# Mutating a nanobody against a Streptomyces DUF732 protein

The target is a DUF732 domain-containing protein from Streptomyces.

Target sequence: PKPSAAAPVKPATGNGIPSPDAGQQATLVRALRAVEPALVTKEDRAVSRARDVCTDIKGGKDAATVQRNARSRFEGGTVPSLTDDQAANIVTAVRSSFCG

Starting nanobody, numbered sequentially rather than by an antibody scheme: QVQLVESGGGSVQAGGSLRLSCAASGNTSSIFTYGWFRQAPGKEREGVAALGEILGLTYYADSVKGRFTVSLDNAKNTVYLQMNSLKPEDTALYYCAASQNLLAVSKISDRDFQYWGQGTQVTVSA

Predicted complex (target, then binder):
Amino acid sequence: PKPSAAAPVKPATGNGIPSPDAGQQATLVRALRAVEPALVTKEDRAVSRARDVCTDIKGGKDAATVQRNARSRFEGGTVPSLTDDQAANIVTAVRSSFCG
Amino acid sequence: QVQLVESGGGSVQAGGSLRLSCAASGNTSSIFTYGWFRQAPGKEREGVAALGEILGLTYYADSVKGRFTVSLDNAKNTVYLQMNSLKPEDTALYYCAASQNLLAVSKISDRDFQYWGQGTQVTVSA
């Protein structure tokens, strides 16, 4: 079945920040694991952090700020220091899986 | 450090086919996107095809759609470009390139790629 052109099955609620469905979460986790396995040790935490990145994207922050914040949000604990390329890849994973 | 080595170039008559190969070695676990570029004499280098399996990216330039196919053999870390129905305007030096970026968009630029091969010549005679 074909959805209408601009209306996906589940629109965002609240402040407009979408939550990934199961398939979108699988895509997000696969991409994040490829970037750095430590990013997805706890998948529910990875999803929560990805939604925070999506908030920055939807909030209209510039690309450099979104990337810098993505690095900060995912670093820490057992996660090693992330490179600029890894941070850029985190943002791409978020956009391509569920955030747009 | 990633090294890319192209092979499979050569001369062919118009309408013919060639398959280019690009063997990747070194720290390939950090590579998310492979691309093929080409440069004809006196022209700017242009993107031809790209493949990124993590996000399902496949890109082809309009001039090669339906004729060229990019593919990846993960077991051999080798990227292929199958070129069918070749035309004289496909004559160029073909480069394999690799990127540490996921590149989910439909447009590619040589600035997005950090690693490059030396190139392999393809010559298509009328």
């Amino acid at each position: 079945p074909k959805p209408s052109a601009a209306a996906p099955v589940k629109p965002a609620t609240g402040n407009g920040i979408p939550s990934p469905d199961a398939g979108q979460q699988a895509t997000l986790v696969r991409a994040l694991r490829a970037v750095e396995p430590a990013l997805v040790t706890k998948e529910d935490r990875a999803v929560s952090r990805a939604r925070d990145v999506c908030t920055d994207i939807k909030g209209g922050k510039d690309a450099a700020t979104v990337q810098r914040n993505a690095r900060s949000r995912f670093e820490g604990g057992t996660v090693p220091s992330l490179t600029d390329d890894q941070a850029a890849n985190i943002v791409t994973a978020v956009r391509s899986s569920f955030c747009g | 450090q990633v090294q890319l080595v192209e092979s499979g170039g050569g001369s062919v008559q118009a309408g013919g086919s060639l398959r280019l190969s690009c063997a990747a070695s070194g720290n390939t676990s950090s590579i998310f996107t492979y691309g093929w570029f080409r440069q004809a004499p006196g022209k700017e280098r242009e993107g031809v095809a790209a493949l990124g399996e993590i996000l399902g990216l496949t890109y082809y330039a309009d001039s090669v759609k339906g004729r060229f196919t990019v593919s990846l053999d993960n077991a051999k870390n080798t990227v292929y470009l199958q070129m069918n129905s070749l035309k004289p305007e496909d004559t160029a030096l073909y480069y394999c390139a690799a990127s540490q970026n996921l590149l989910a968009v439909s447009k590619i630029s040589d600035r997005d790629f950090q690693y490059w091969g030396q190139g392999t010549q393809v010559t298509v005679s009328a």

All structures and binding effects here are computed, not measured, and may be mistaken.

## L102Q

The binder bearing L102Q is predicted to engage the target far less tightly than the starting design does. In the binder's CDR3 loop, L102 rests against target helix residues N89, T92 and A93 and makes a backbone hydrogen bond to N89. The mutant cannot be placed reliably, but a polar amide probably suits this patch less well than greasy leucine. L102 stays.

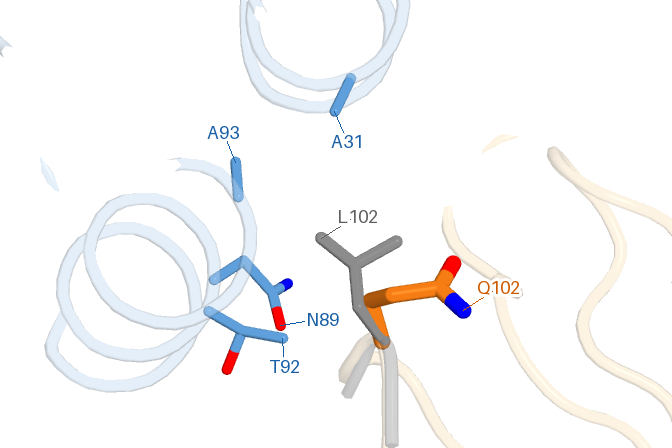
L102Q overlaid on the earlier pose, with the old side chain gray, the new one orange and target A31, N89, T92 and A93 blue. In every panel, a dashed line is a polar contact in that particular model; some don't hold up in repeat predictions, and the text doesn't count them.

## I54V+L55A+N101A

Set against the starting design, the I54V+L55A+N101A mutant is expected to bind far more weakly. In CDR2, binder I54 touches target A31 and L55 touches target S96, while CDR3's N101 only grazes target N89. Shortening all three may remove useful packing, but with no dependable pose, none can be singled out. All are dropped.

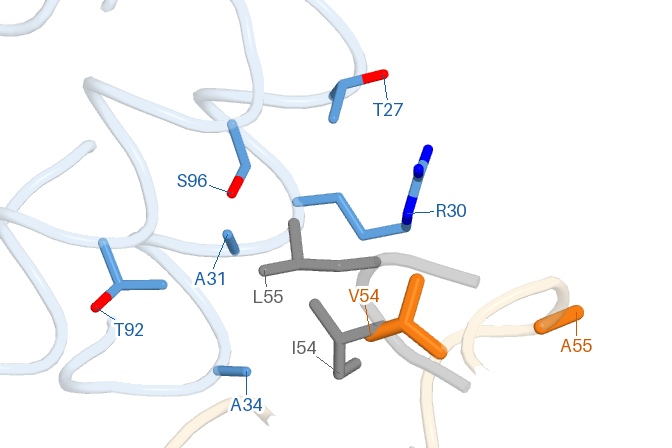
I54V and L55A overlaid on the earlier pose, near target R30, A31 and S96.

## N101R

The modelled interface after N101R is plausibly far more stable. Where asparagine only brushed target N89, arginine lies against target D85 and A88 and forms a salt bridge with D85. Its length probably brings new surface within reach, and its positive charge complements the aspartate. This mutant becomes the best design so far.

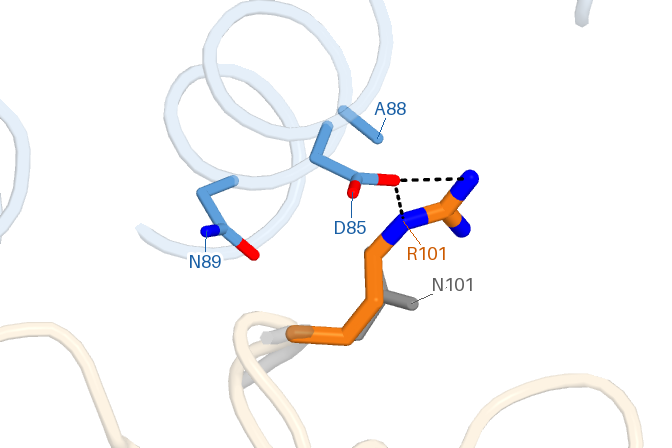
N101R with target D85, A88 and N89.

## S30R+F32H

Introduced into the best design so far, S30R+F32H produces a predicted gain in binding. Both positions are in CDR1. Binder S30 had no lasting contact, and its replacement just skims target T83 and Q86. Binder F32 met target A34, V35 and N89, whereas histidine keeps only A34. These contacts do not explain the gain or show which mutation supplies it. Both are carried forward.

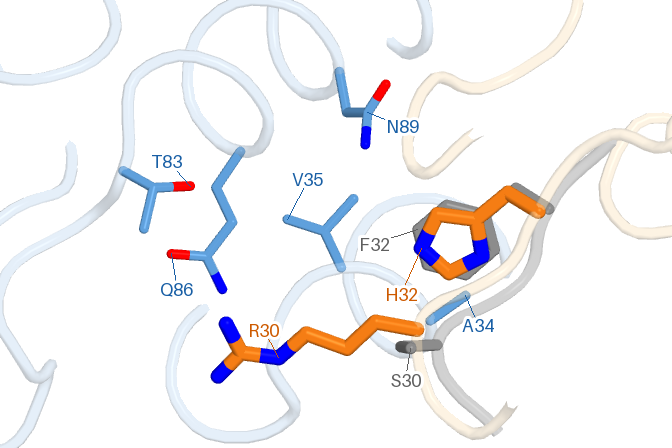
S30R+F32H with target A34, V35, T83, Q86 and N89.

## I54L+L103P

With I54L+L103P, the binder is predicted to hold the target far less tightly than the best design so far does. Binder I54 had nestled against target R30, A31 and A34, with a backbone hydrogen bond to R30, while CDR3's L103 scarcely reached target T92. No trustworthy pose emerges. Proline restricts the backbone and might distort CDR3, or leucine's different branching might fit poorly. Neither is kept.

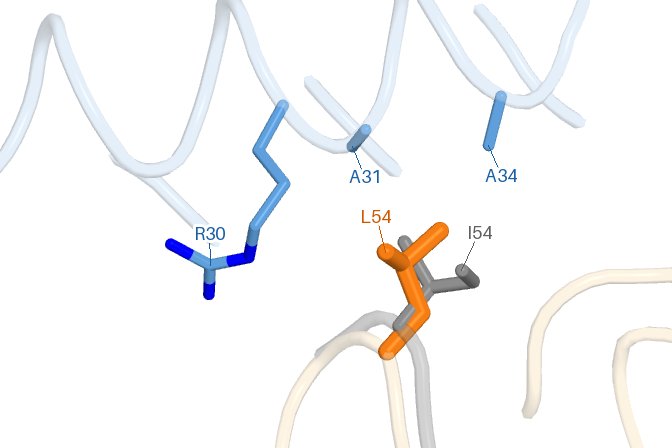
I54L with target R30, A31 and A34.

## Q100R

Compared with the best design so far, the Q100R mutant is computed to bind more tightly. This CDR3 glutamine already leaned on target D85 and made a backbone hydrogen bond to target N89. Arginine preserves both and adds a salt bridge to D85, so positive charge beside that acid is the likely benefit. Q100R is adopted.

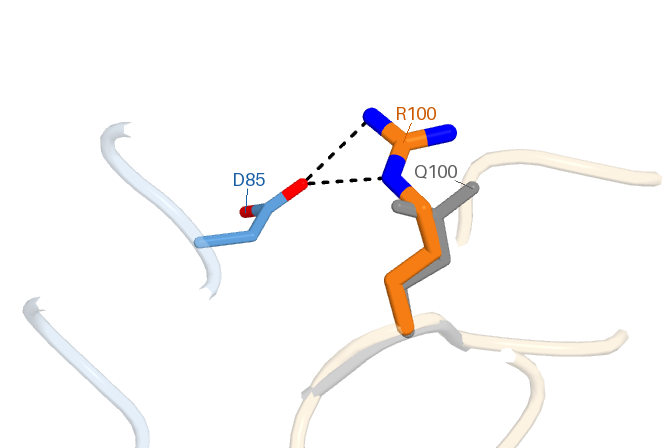
Q100R with target D85.

## G52T

After G52T, the modelled interface is plausibly about as stable as before. Neither glycine nor threonine at this CDR2 position keeps steady contact with the target. Nearby, binder I54 loses its packing against target A31 and A34, apparently at little net cost. The design retains G52.

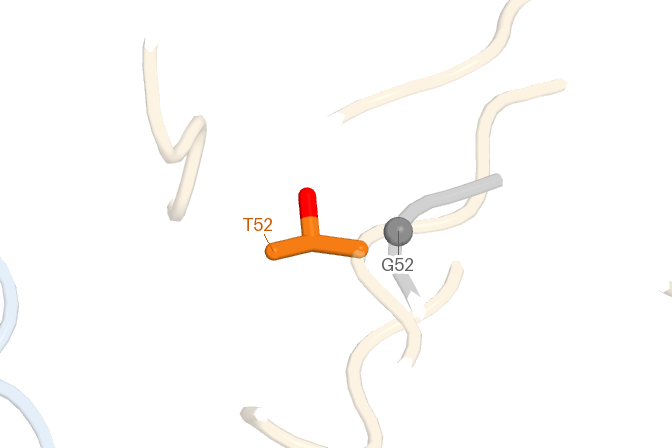
G52T, with no target residue near enough to draw.

## L55S

Placing L55S in the best design so far causes a large predicted loss in binding. Leucine sat against target S96, but serine finds no stable partner, and neighbouring binder I54 loses touch with target A31. A small polar side chain seems unable to supply the packing this part of CDR2 needs. L55S is discarded.

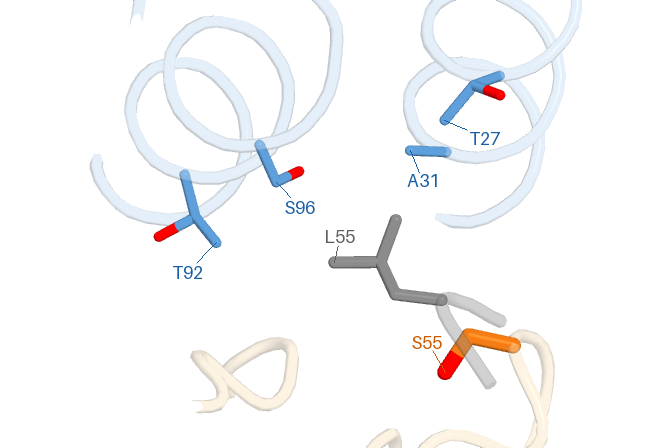
L55S with target T27, A31, T92 and S96.

## R101I+L102Y

The binder carrying R101I+L102Y is expected to engage the target less tightly than the best design so far does. Isoleucine still touches target D85 but gives up the salt bridge and the contact with target A88. Tyrosine keeps leucine's contacts, and also packs against target A31 and V35 and hydrogen-bonds to their backbone. The losses at binder position 101 may outweigh these additions, though this pair alone cannot establish that. Neither mutation is retained.

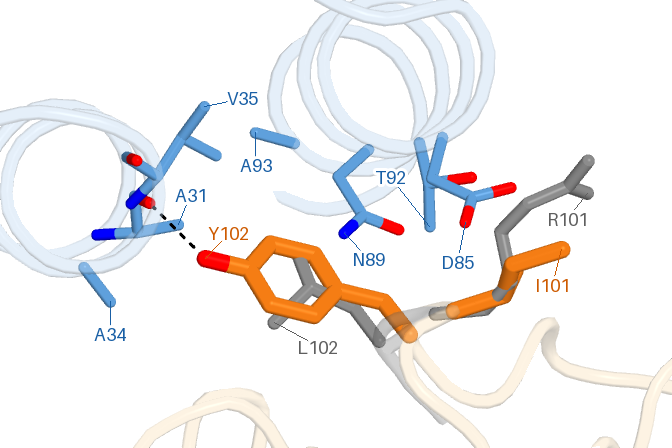
R101I+L102Y with target A31, V35, D85, N89 and T92.

## L102V

Next to the best design so far, the L102V mutant is predicted to bind far more weakly. Valine still meets target N89 and T92 and keeps the backbone hydrogen bond, although binder H32 loses target A34. So small a change in contacts hardly explains so large a drop. Perhaps the shorter valine, branched close to the backbone, fills the space less snugly. Leucine remains.

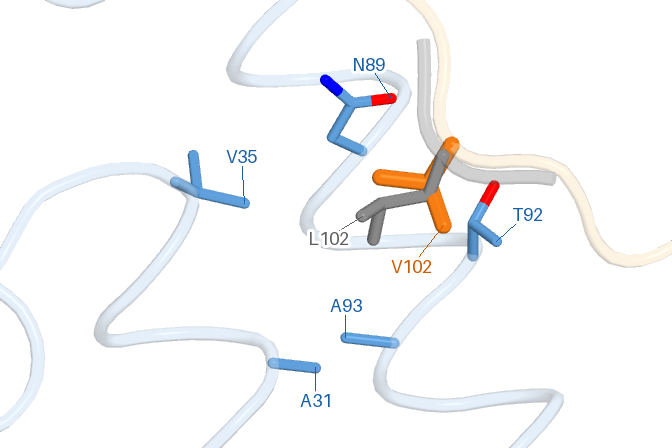
L102V with target A31, V35, N89, T92 and A93.

## H32K+R101D

The computed interface after H32K+R101D is plausibly far less stable. Binder H32 had touched target A34, and R101 had paired with target D85. The mutant has no reliable pose, but aspartate would put one negative charge beside another, making repulsion a reasonable guess. The lysine may contribute too, and both are set aside.

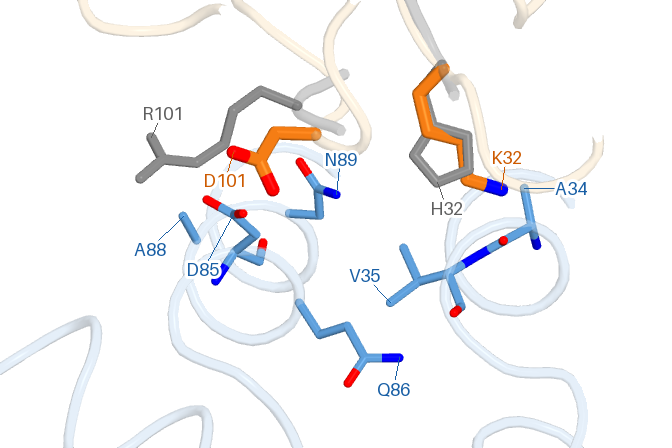
H32K+R101D overlaid on the earlier pose, near target A34, V35, D85 and A88.

## I54V+R100K+R101L

Added to the best design so far, I54V+R100K+R101L produces essentially no net change in predicted binding. Valine preserves isoleucine's contacts. Binder K100 and L101 both lie against target D85, and K100 keeps the backbone hydrogen bond to target N89, yet both salt bridges and the contact with target A88 disappear. The bridges thus appear dispensable in this combination, perhaps because packing and lysine's charge compensate. The mutations are not carried forward.

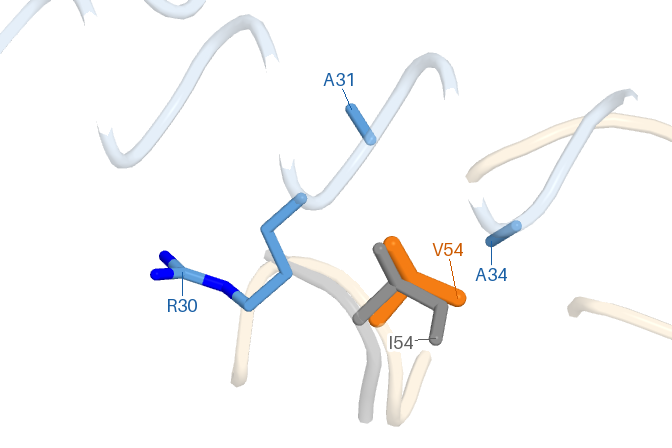
I54V with target R30, A31 and A34.

## L102Y

The binder bearing L102Y alone is predicted to engage the target about as tightly as the best design so far does. Tyrosine again adds packing and hydrogen bonds at target A31 and V35, while binder H32 loses target A34. Extra contacts need not mean a net gain. This result also suggests that R101I drives the loss in R101I+L102Y. L102 is kept.

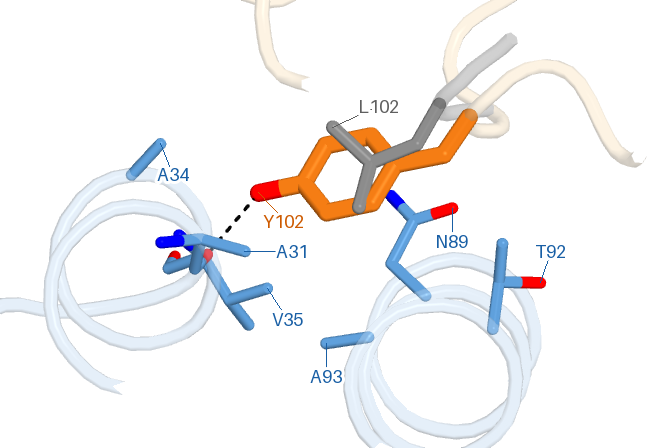
L102Y with target A31, A34, V35, N89 and T92.

## R30K

The R30K mutant and the best design so far are expected to bind about equally. The binder's R30, distinct from the target's R30, only brushed target Q86, and lysine makes no persistent contact. Swapping positive residues at the edge of the interface seems to matter little, and arginine stays.

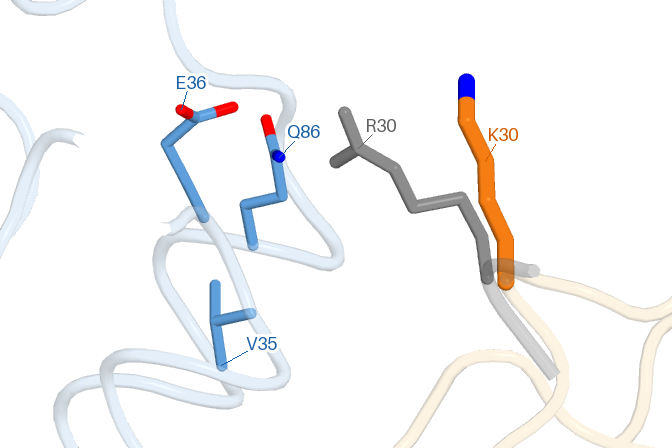
Binder R30K with target V35, E36 and Q86.

## I54V+R100T

Following I54V+R100T, the modelled interface is plausibly less stable. Threonine keeps the backbone hydrogen bond to target N89 but trades packing and a salt bridge at target D85 for a hydrogen bond. Binder R101 stops packing against D85 and L55 loses target S96, though L102 gains target A93. Valine retains isoleucine's contacts and adds packing on target R30. The short, uncharged threonine is therefore the likelier cause, although it is not tested alone. Both are dropped.

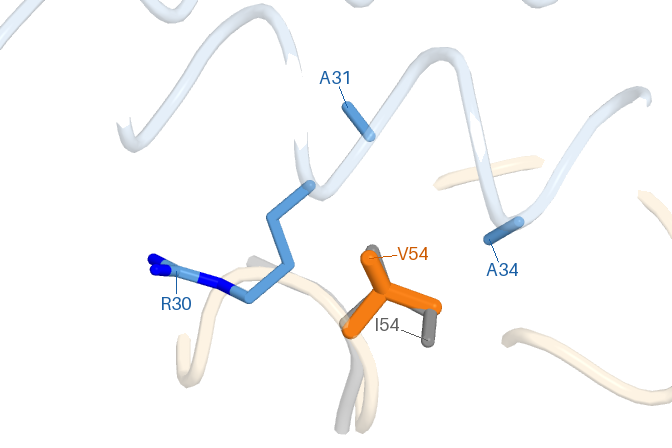
I54V beside target R30, A31 and A34.

## E53P+I54V+L55F

Introducing E53P+I54V+L55F into the best design so far yields a predicted gain in binding. Binder position 53 has no steady target contact before or after. V54 keeps the backbone hydrogen bond to target R30 and the contact with A31, but loses A34. F55 extends beyond target S96 to T27 and A31. The broad ring may cover these helical residues better, and proline may stiffen CDR2, but their shares cannot be separated. All three are kept.

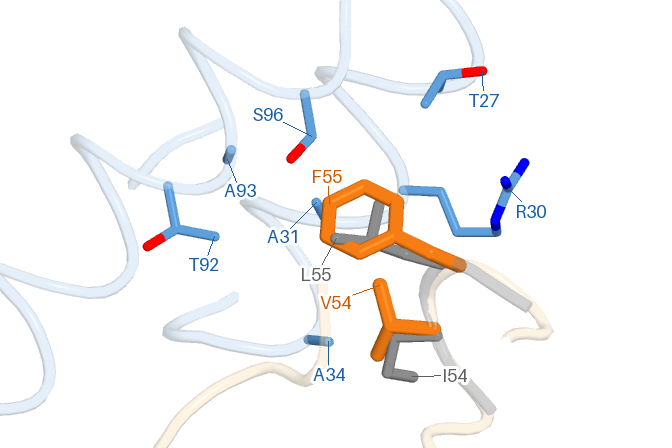
I54V and L55F with target T27, R30, A31, A34 and S96.

## The resulting design

The best design overall carries S30R+F32H+E53P+I54V+L55F+Q100R+N101R. It is predicted to bind far better than the starting nanobody, with a confidently modelled interface.

Final sequence: QVQLVESGGGSVQAGGSLRLSCAASGNTSRIHTYGWFRQAPGKEREGVAALGPVFGLTYYADSVKGRFTVSLDNAKNTVYLQMNSLKPEDTALYYCAASRRLLAVSKISDRDFQYWGQGTQVTVSA

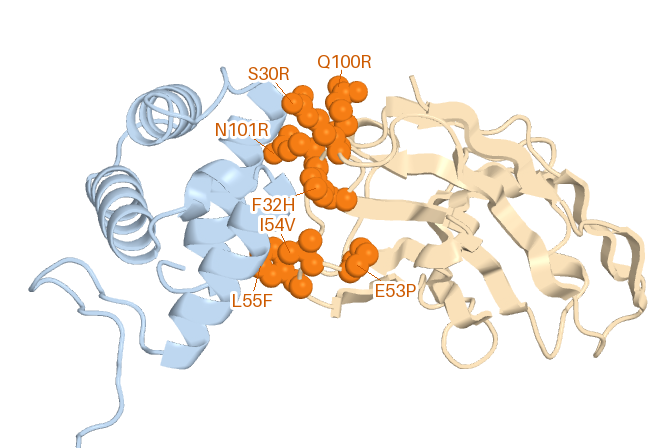
The whole final complex, with the target pale blue, the binder pale orange and side chains that differ from the start as orange spheres.

## What this target wants from a binder

The predictions favor a binder that grips a mostly helical surface through CDR3 positions 100 to 102 and CDR2 positions 54 and 55, with H32 touching target A34. Backbone hydrogen bonds link binder positions 100 and 102 to target N89, and position 54 to target R30.

Near target D85, long, positive side chains are favored. Arginine helps at both 100 and 101, although only R100 retains its salt bridge in the final model, and lysine with leucine is tolerated alongside I54V. Position 102 prefers a large, mostly hydrophobic residue, leucine or tyrosine, against target N89 and T92. Position 54 accommodates isoleucine or valine, and 55 wants hydrophobic bulk, with phenylalanine in the best combination.

The predictions argue against serine at 55 and glutamine or valine at 102. With less certainty, because they appear only in combinations, they also discourage threonine at 100, aspartate or isoleucine at 101, and proline at 103.